# Exploring a minibinder against RimM

The target is ribosome maturation factor RimM from Shewanella denitrificans.

Target sequence: MSDNQQPVVLGKLGSSHGIKGWLKITAYTDSVEGIFDYVPWLIKDQGVWREVKVTQWRFQGKAVVAELEGVTTREQAQMLTNCEIAILPEQMKELDDNDFYHRDLIGCEVTNVNGYNLGIVDQIVETGSNDVLLVKANAKDAFGKVERMIPFVTEQFIKQVDLQGKQIVVDWDPDF

Starting binder: SFLKRFDFSELKTPEEVRAAIRETERMIRDALRNAPPEERRGYMKESFKQLFALMELLKRLRQ

All structures and binding outcomes here are predicted by a model, and none is measured experimentally.

## Candidate 1

Note that p.Arg18Phe is expected to weaken the complex greatly. Arg18, in the binder's first helix, forms a salt bridge with target Asp175. Phenylalanine cannot supply that charge, which may explain why no reliable pose emerges. The starting binder remains the working design.

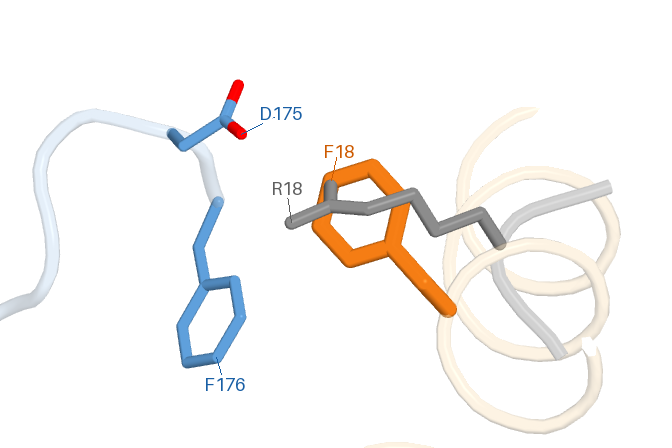
Mutation p.Arg18Phe beside target Asp175 and Phe176, with the old side chain gray, the new orange and target residues blue. Here and below, any dashes link polar atoms that lie close in one sampled model; only those that persist from model to model count as bonds in the text.

## Candidate 2

With p.Arg41Glu + p.Leu51Phe + p.Met55Val + p.Leu58Val in place, predicted binding falls sharply. In the binder's second helix, Arg41 pairs with target Glu126, which glutamate would probably repel. Binder Leu51, Met55 and Leu58 together cover target Met149, Trp172 and Phe176. The model cannot place this variant confidently, no single mutation can be blamed, and all are dropped.

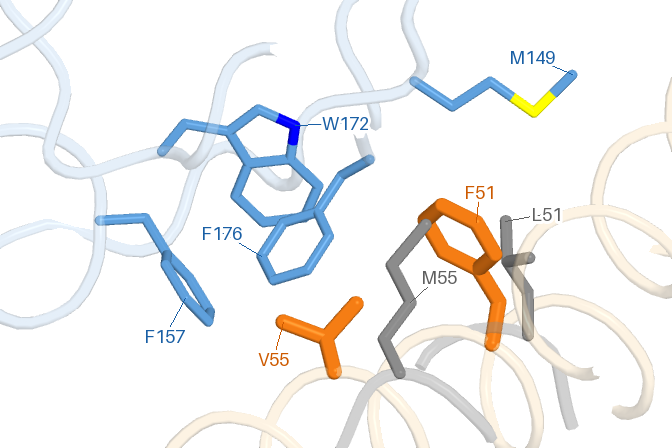
Mutations p.Met55Val + p.Leu51Phe near target Met149, Trp172 and Phe176.

## Candidate 3

In the binder, p.Lys45Arg + p.Glu56Asp strengthens predicted binding. On the second helix, Lys45 only grazes target Thr127, whereas arginine settles against it, perhaps helped by its broad guanidinium group. Binder position 56 makes no lasting contact before or after, so Arg45 is the likelier contributor, though it is not tested alone. Both enter the working design.

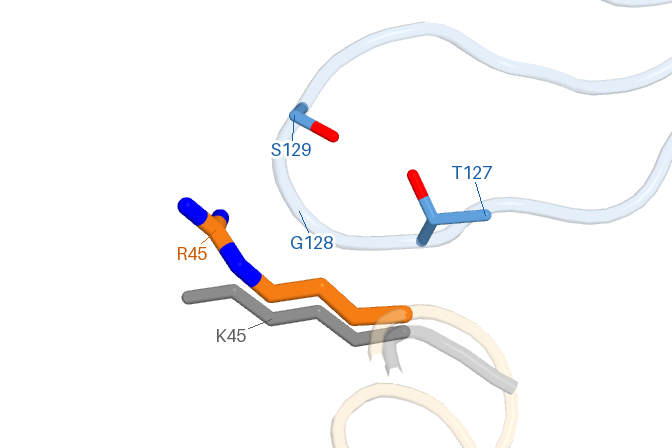
Mutation p.Lys45Arg beside target Thr127, Gly128 and Ser129.

## Candidate 4

The pair p.Met44His + p.Lys59Leu is expected to weaken the complex severely. On the binder's second helix, Met44 lies against target Val125 and Thr127, and Lys59 against target Phe176. Polar, rigid histidine may fit poorly where methionine did, but the new pose is too uncertain to tell. Neither mutation is kept.

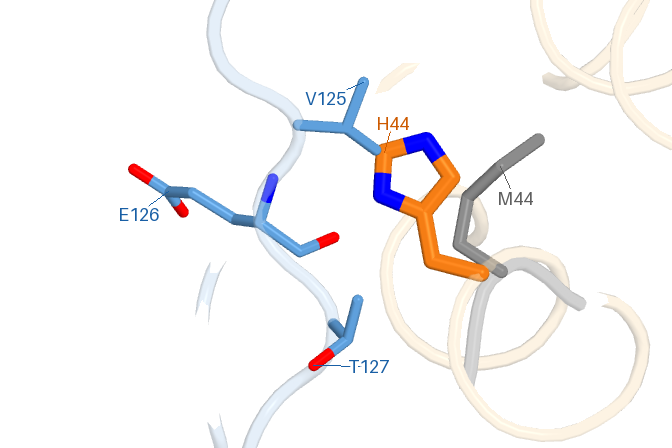
Mutation p.Met44His overlaid on the earlier pose, near target Val125, Glu126 and Thr127.

## Candidate 5

With p.Arg18Glu + p.Arg41Ile + p.Lys59Glu + p.Arg62Glu, modelled binding drops steeply. Binder Arg18 and Arg62 both pair with target Asp175 in the working design, and binder Arg41 with target Glu126. Removing these charges and adding acids opposite an acidic surface plausibly turns attraction into repulsion. No dependable pose remains, and the set is discarded.

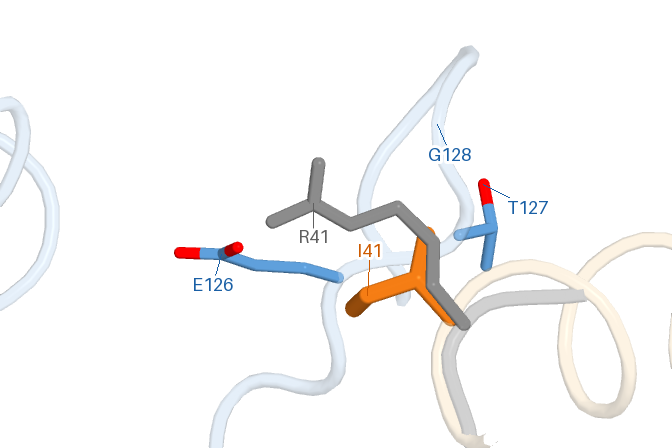
Mutation p.Arg41Ile overlaid on the earlier pose, near target Glu126, Thr127 and Gly128.

## Candidate 6

The mutation p.Leu58Ala strengthens computed binding. Alanine keeps this second-helix position in contact with target Phe176. Meanwhile, binder Arg18 gains packing against that ring and a hydrogen bond to the backbone of target Asp175. The smaller side chain may let the target's tail nestle closer, so a mutation can act through its neighbors. Ala58 is carried forward.

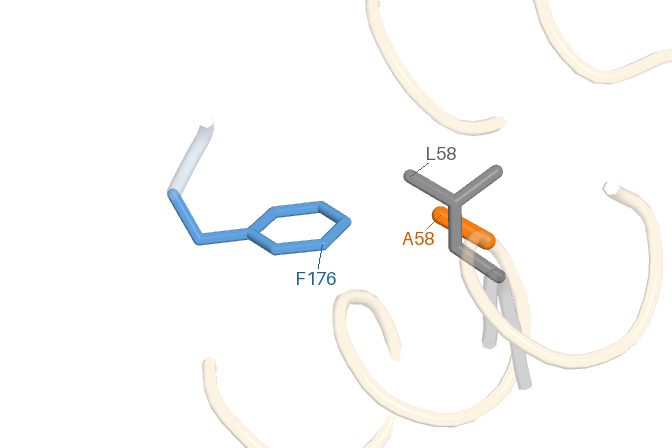
Mutation p.Leu58Ala beside target Phe176.

## Candidate 7

Note that p.Leu3Met + p.Val17Ala + p.Glu38Ser + p.Met55Ile is expected to strengthen the complex. Of these binder positions, only 55 steadily touches the target, where branched isoleucine retains methionine's contacts with target Trp172 and Phe176. Binder Met44 loses its packing against target Thr127. The contacts do not explain the gain, and all four mutations join the working design.

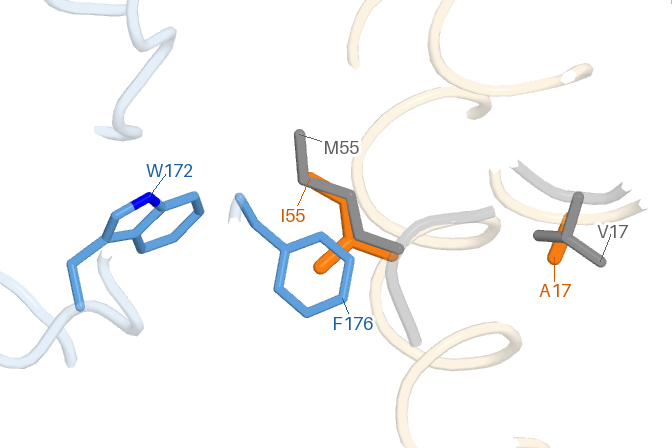
Mutations p.Met55Ile + p.Val17Ala with target Trp172 and Phe176.

## Candidate 8

With p.Arg41Lys in place, predicted binding stays about level. Lysine preserves the salt bridge to target Glu126 and the packing along target Thr127 and Gly128, suggesting that either long, positive side chain serves here. The working design keeps Arg41.

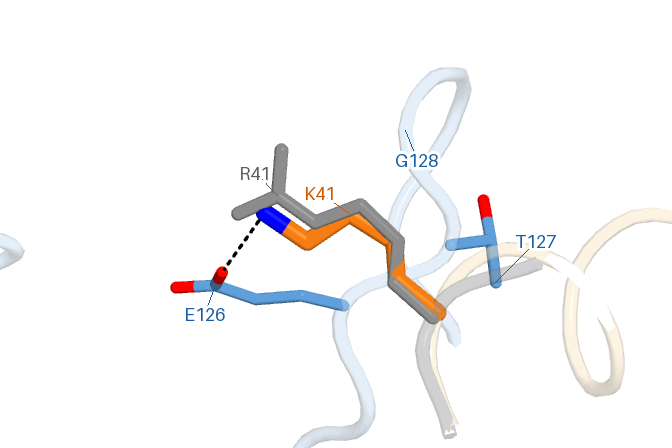
Mutation p.Arg41Lys beside target Glu126, Thr127 and Gly128.

## Candidate 9

The double reversion p.Arg45Lys + p.Ala58Leu greatly weakens modelled binding. Binder Arg45 and Ala58 rest on target Thr127 and Phe176 respectively, and restoring the originals leaves no trustworthy pose. This agrees with the earlier gains, though it does not separate the two effects. Arg45 and Ala58 stay.

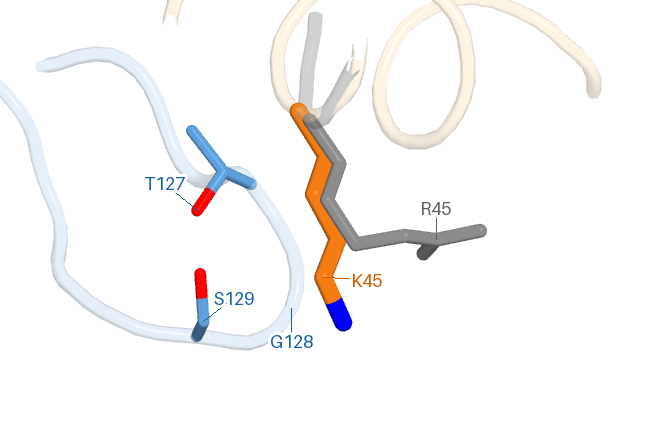
Mutation p.Arg45Lys overlaid on the earlier pose, near target Thr127, Gly128 and Ser129.

## Candidate 10

The set p.Lys4Arg + p.Phe8Met + p.Ser9Ala + p.Met44Leu is expected to strengthen the complex. The first three sit in a binder loop with no persistent target contact. Binder Met44 packs against target Val125, while leucine merely brushes that residue and target Thr127. Nothing in these contacts accounts for the improvement, but this becomes the working design.

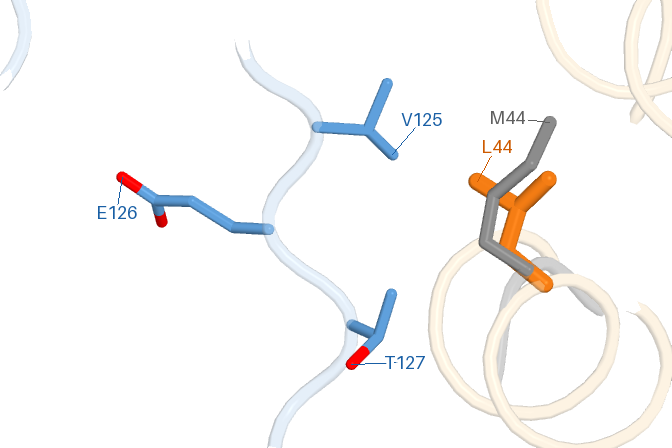
Mutation p.Met44Leu near target Val125, Glu126 and Thr127.

## Candidate 11

With p.Ala19Glu + p.Leu32Gln + p.Arg45Lys + p.Arg62Gln, computed binding falls a long way, and the binder docks differently. Its position 32 trades hydrophobic contact with target Val125 for a hydrogen bond to target Asn130. Its position 45 leaves target Thr127 for target Phe157, Phe176 and a salt bridge with Asp173. Binder position 62 loses its bridges to target Asp173 and Asp175, while 19 stays off the interface. New contacts need not mean a better design, and the set is dropped.

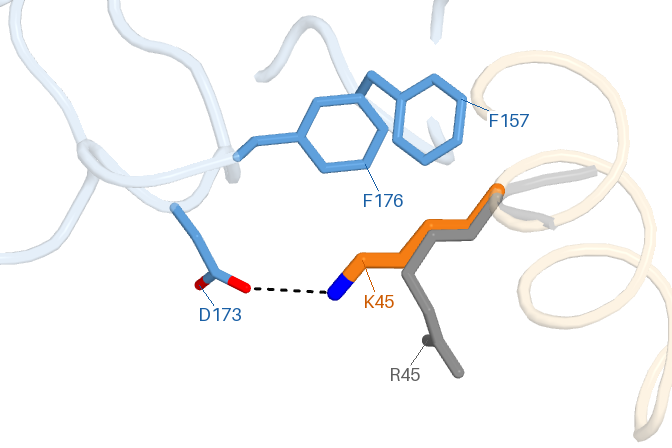
Mutation p.Arg45Lys near target Phe157, Asp173 and Phe176, with the old binder overlaid on the new pose.

## Candidate 12

In the binder, p.Asp7Asn leaves predicted binding essentially as is. Neither residue at this loop position holds a target contact, so its charge probably matters little. Asp7 stays.

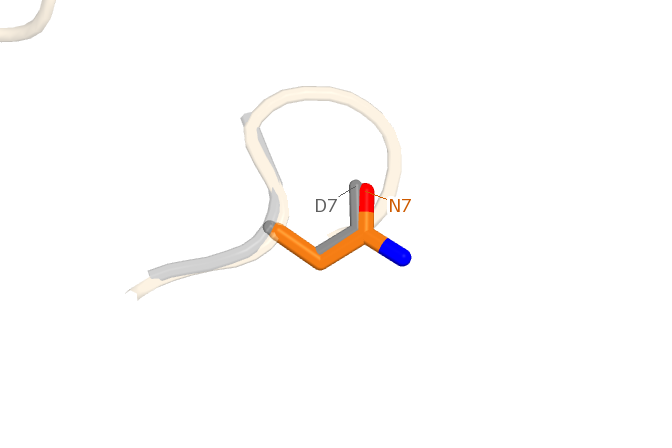
Mutation p.Asp7Asn, with no target residue close enough to draw.

## Candidate 13

Note that p.Leu44Val + p.Phe52Asn is expected to weaken the complex greatly. Binder Leu44 makes only glancing contact, but Phe52, midway along the second helix, sits against target Val132, Pro151 and Trp172. Small, polar asparagine would cover that hydrophobic patch poorly, making it the likelier cause. The pose becomes uncertain, and neither mutation is retained.

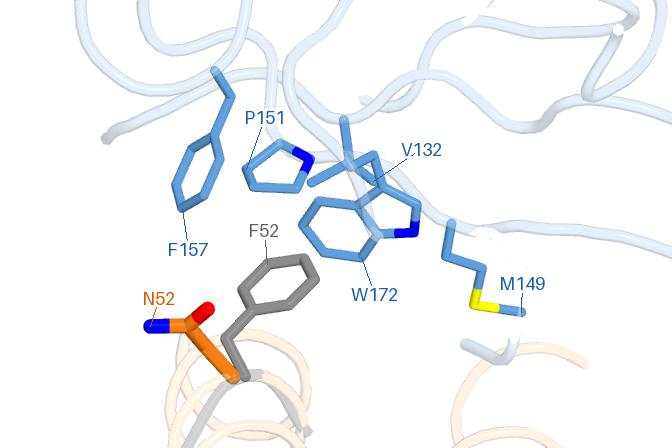
Mutation p.Phe52Asn overlaid on the earlier pose, near target Val132, Pro151 and Trp172.

## Candidate 14

With p.Ile21Val + p.Arg45Pro + p.Phe48Tyr + p.Lys59His, predicted binding drops sharply. Binder Phe48 covers target Val125, Thr127, Val132 and Met149, a mostly nonpolar site that may resist tyrosine's hydroxyl. Proline could distort the second helix beside target Thr127, and the other mutations alter residues touching target Phe176. Without a credible pose these remain possibilities, and the working design stands.

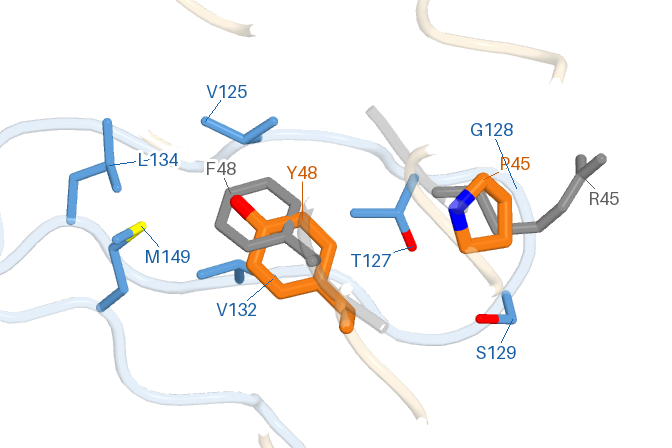
Mutations p.Phe48Tyr + p.Arg45Pro near target Val125, Thr127, Val132 and Met149.

## Candidate 15

The combination p.Glu25Met + p.Leu32Arg + p.Arg41Met + p.Phe48Tyr severely weakens modelled binding. The methionines remove the charges that pair with target Lys145 and Glu126, and arginine replaces a hydrophobic partner of target Val125. Binder Tyr48 again comes with other changes, so its own effect is unknown. The model finds no convincing placement, and nothing is kept.

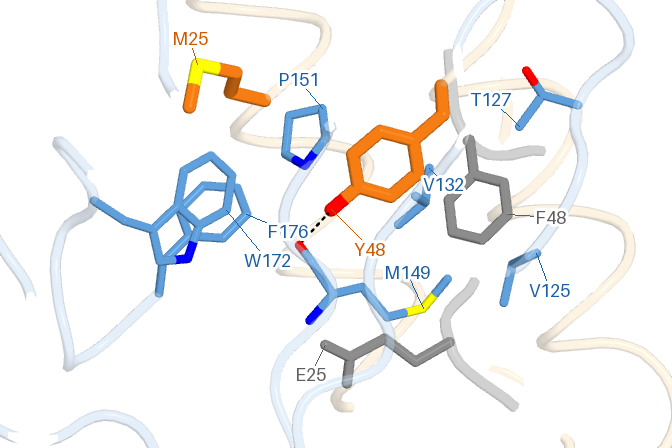
Mutations p.Phe48Tyr + p.Glu25Met near target Val125, Val132 and Met149.

## Candidate 16

The set p.Arg18His + p.Ile21Met + p.Ile28Pro + p.Phe48Met is expected to leave the complex much weaker. In the binder's first helix, Arg18 pairs with target Asp175, Ile21 touches target Phe176, and Ile28 meets target Met149. Lost charge, a helix-breaking proline and removal of the binder's Phe48 ring could each contribute. The pose is unreliable, and the set is discarded.

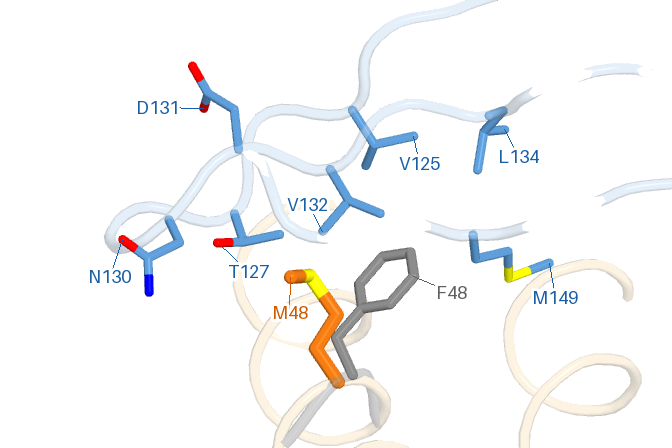
Mutation p.Phe48Met overlaid on the earlier pose, near target Val125, Thr127, Val132 and Met149.

## Candidate 17

With p.Asp7Asn + p.Glu15Ala in place, computed binding holds roughly steady. These binder positions, in the loop and first helix, lack stable target contacts before and after, which fits their tolerance. The working design is unchanged.

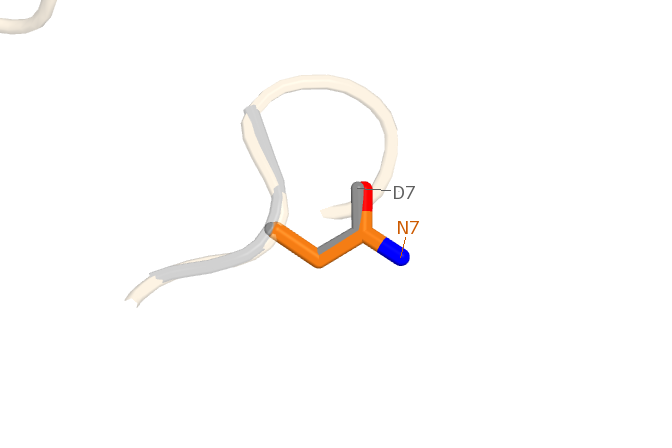
Mutation p.Asp7Asn, with no target residue within drawing distance.

## The resulting design

Candidate 10 is the best overall, with a confidently modelled interface and far better predicted binding than the start. It accumulates the mutations of candidates 3, 6, 7 and 10.

Final binder: SFMRRFDMAELKTPEEARAAIRETERMIRDALRNAPPSERRGYLRESFKQLFALIDLAKRLRQ

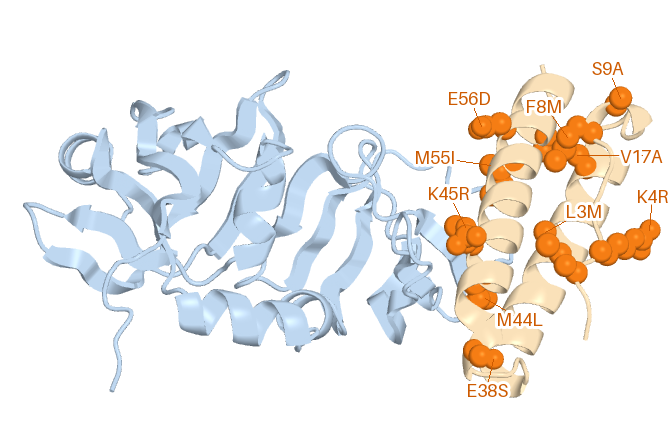
The final complex, with the target pale blue, the binder pale orange and side chains that differ from the start as orange spheres.

## What RimM wants from a binder

The predictions favor a hydrophobic center. Binder Phe48 and Phe52, supported by Ile28, Leu32 and Leu51, cover target Val125, Val132, Met149 and Pro151. Binder Ile21, Ile55 and Ala58 gather around target Phe176, and at 58 alanine is preferred to leucine, the only gain traced to a single mutation.

Around this center, they favor complementary charges. Binder Arg18 and Arg62 face target Asp175, with Arg62 also reaching target Asp173. Arginine or lysine at binder position 41 meets target Glu126, while binder Glu25 and Arg29 pair with target Lys145 and Glu147. Binder Arg45 adds packing against target Thr127.

The predictions argue against replacing binder Arg18 with phenylalanine. Less directly, since these changes come in groups, they disfavor acids opposite the target's acidic loops, polar residues in the hydrophobic center and prolines within the helices.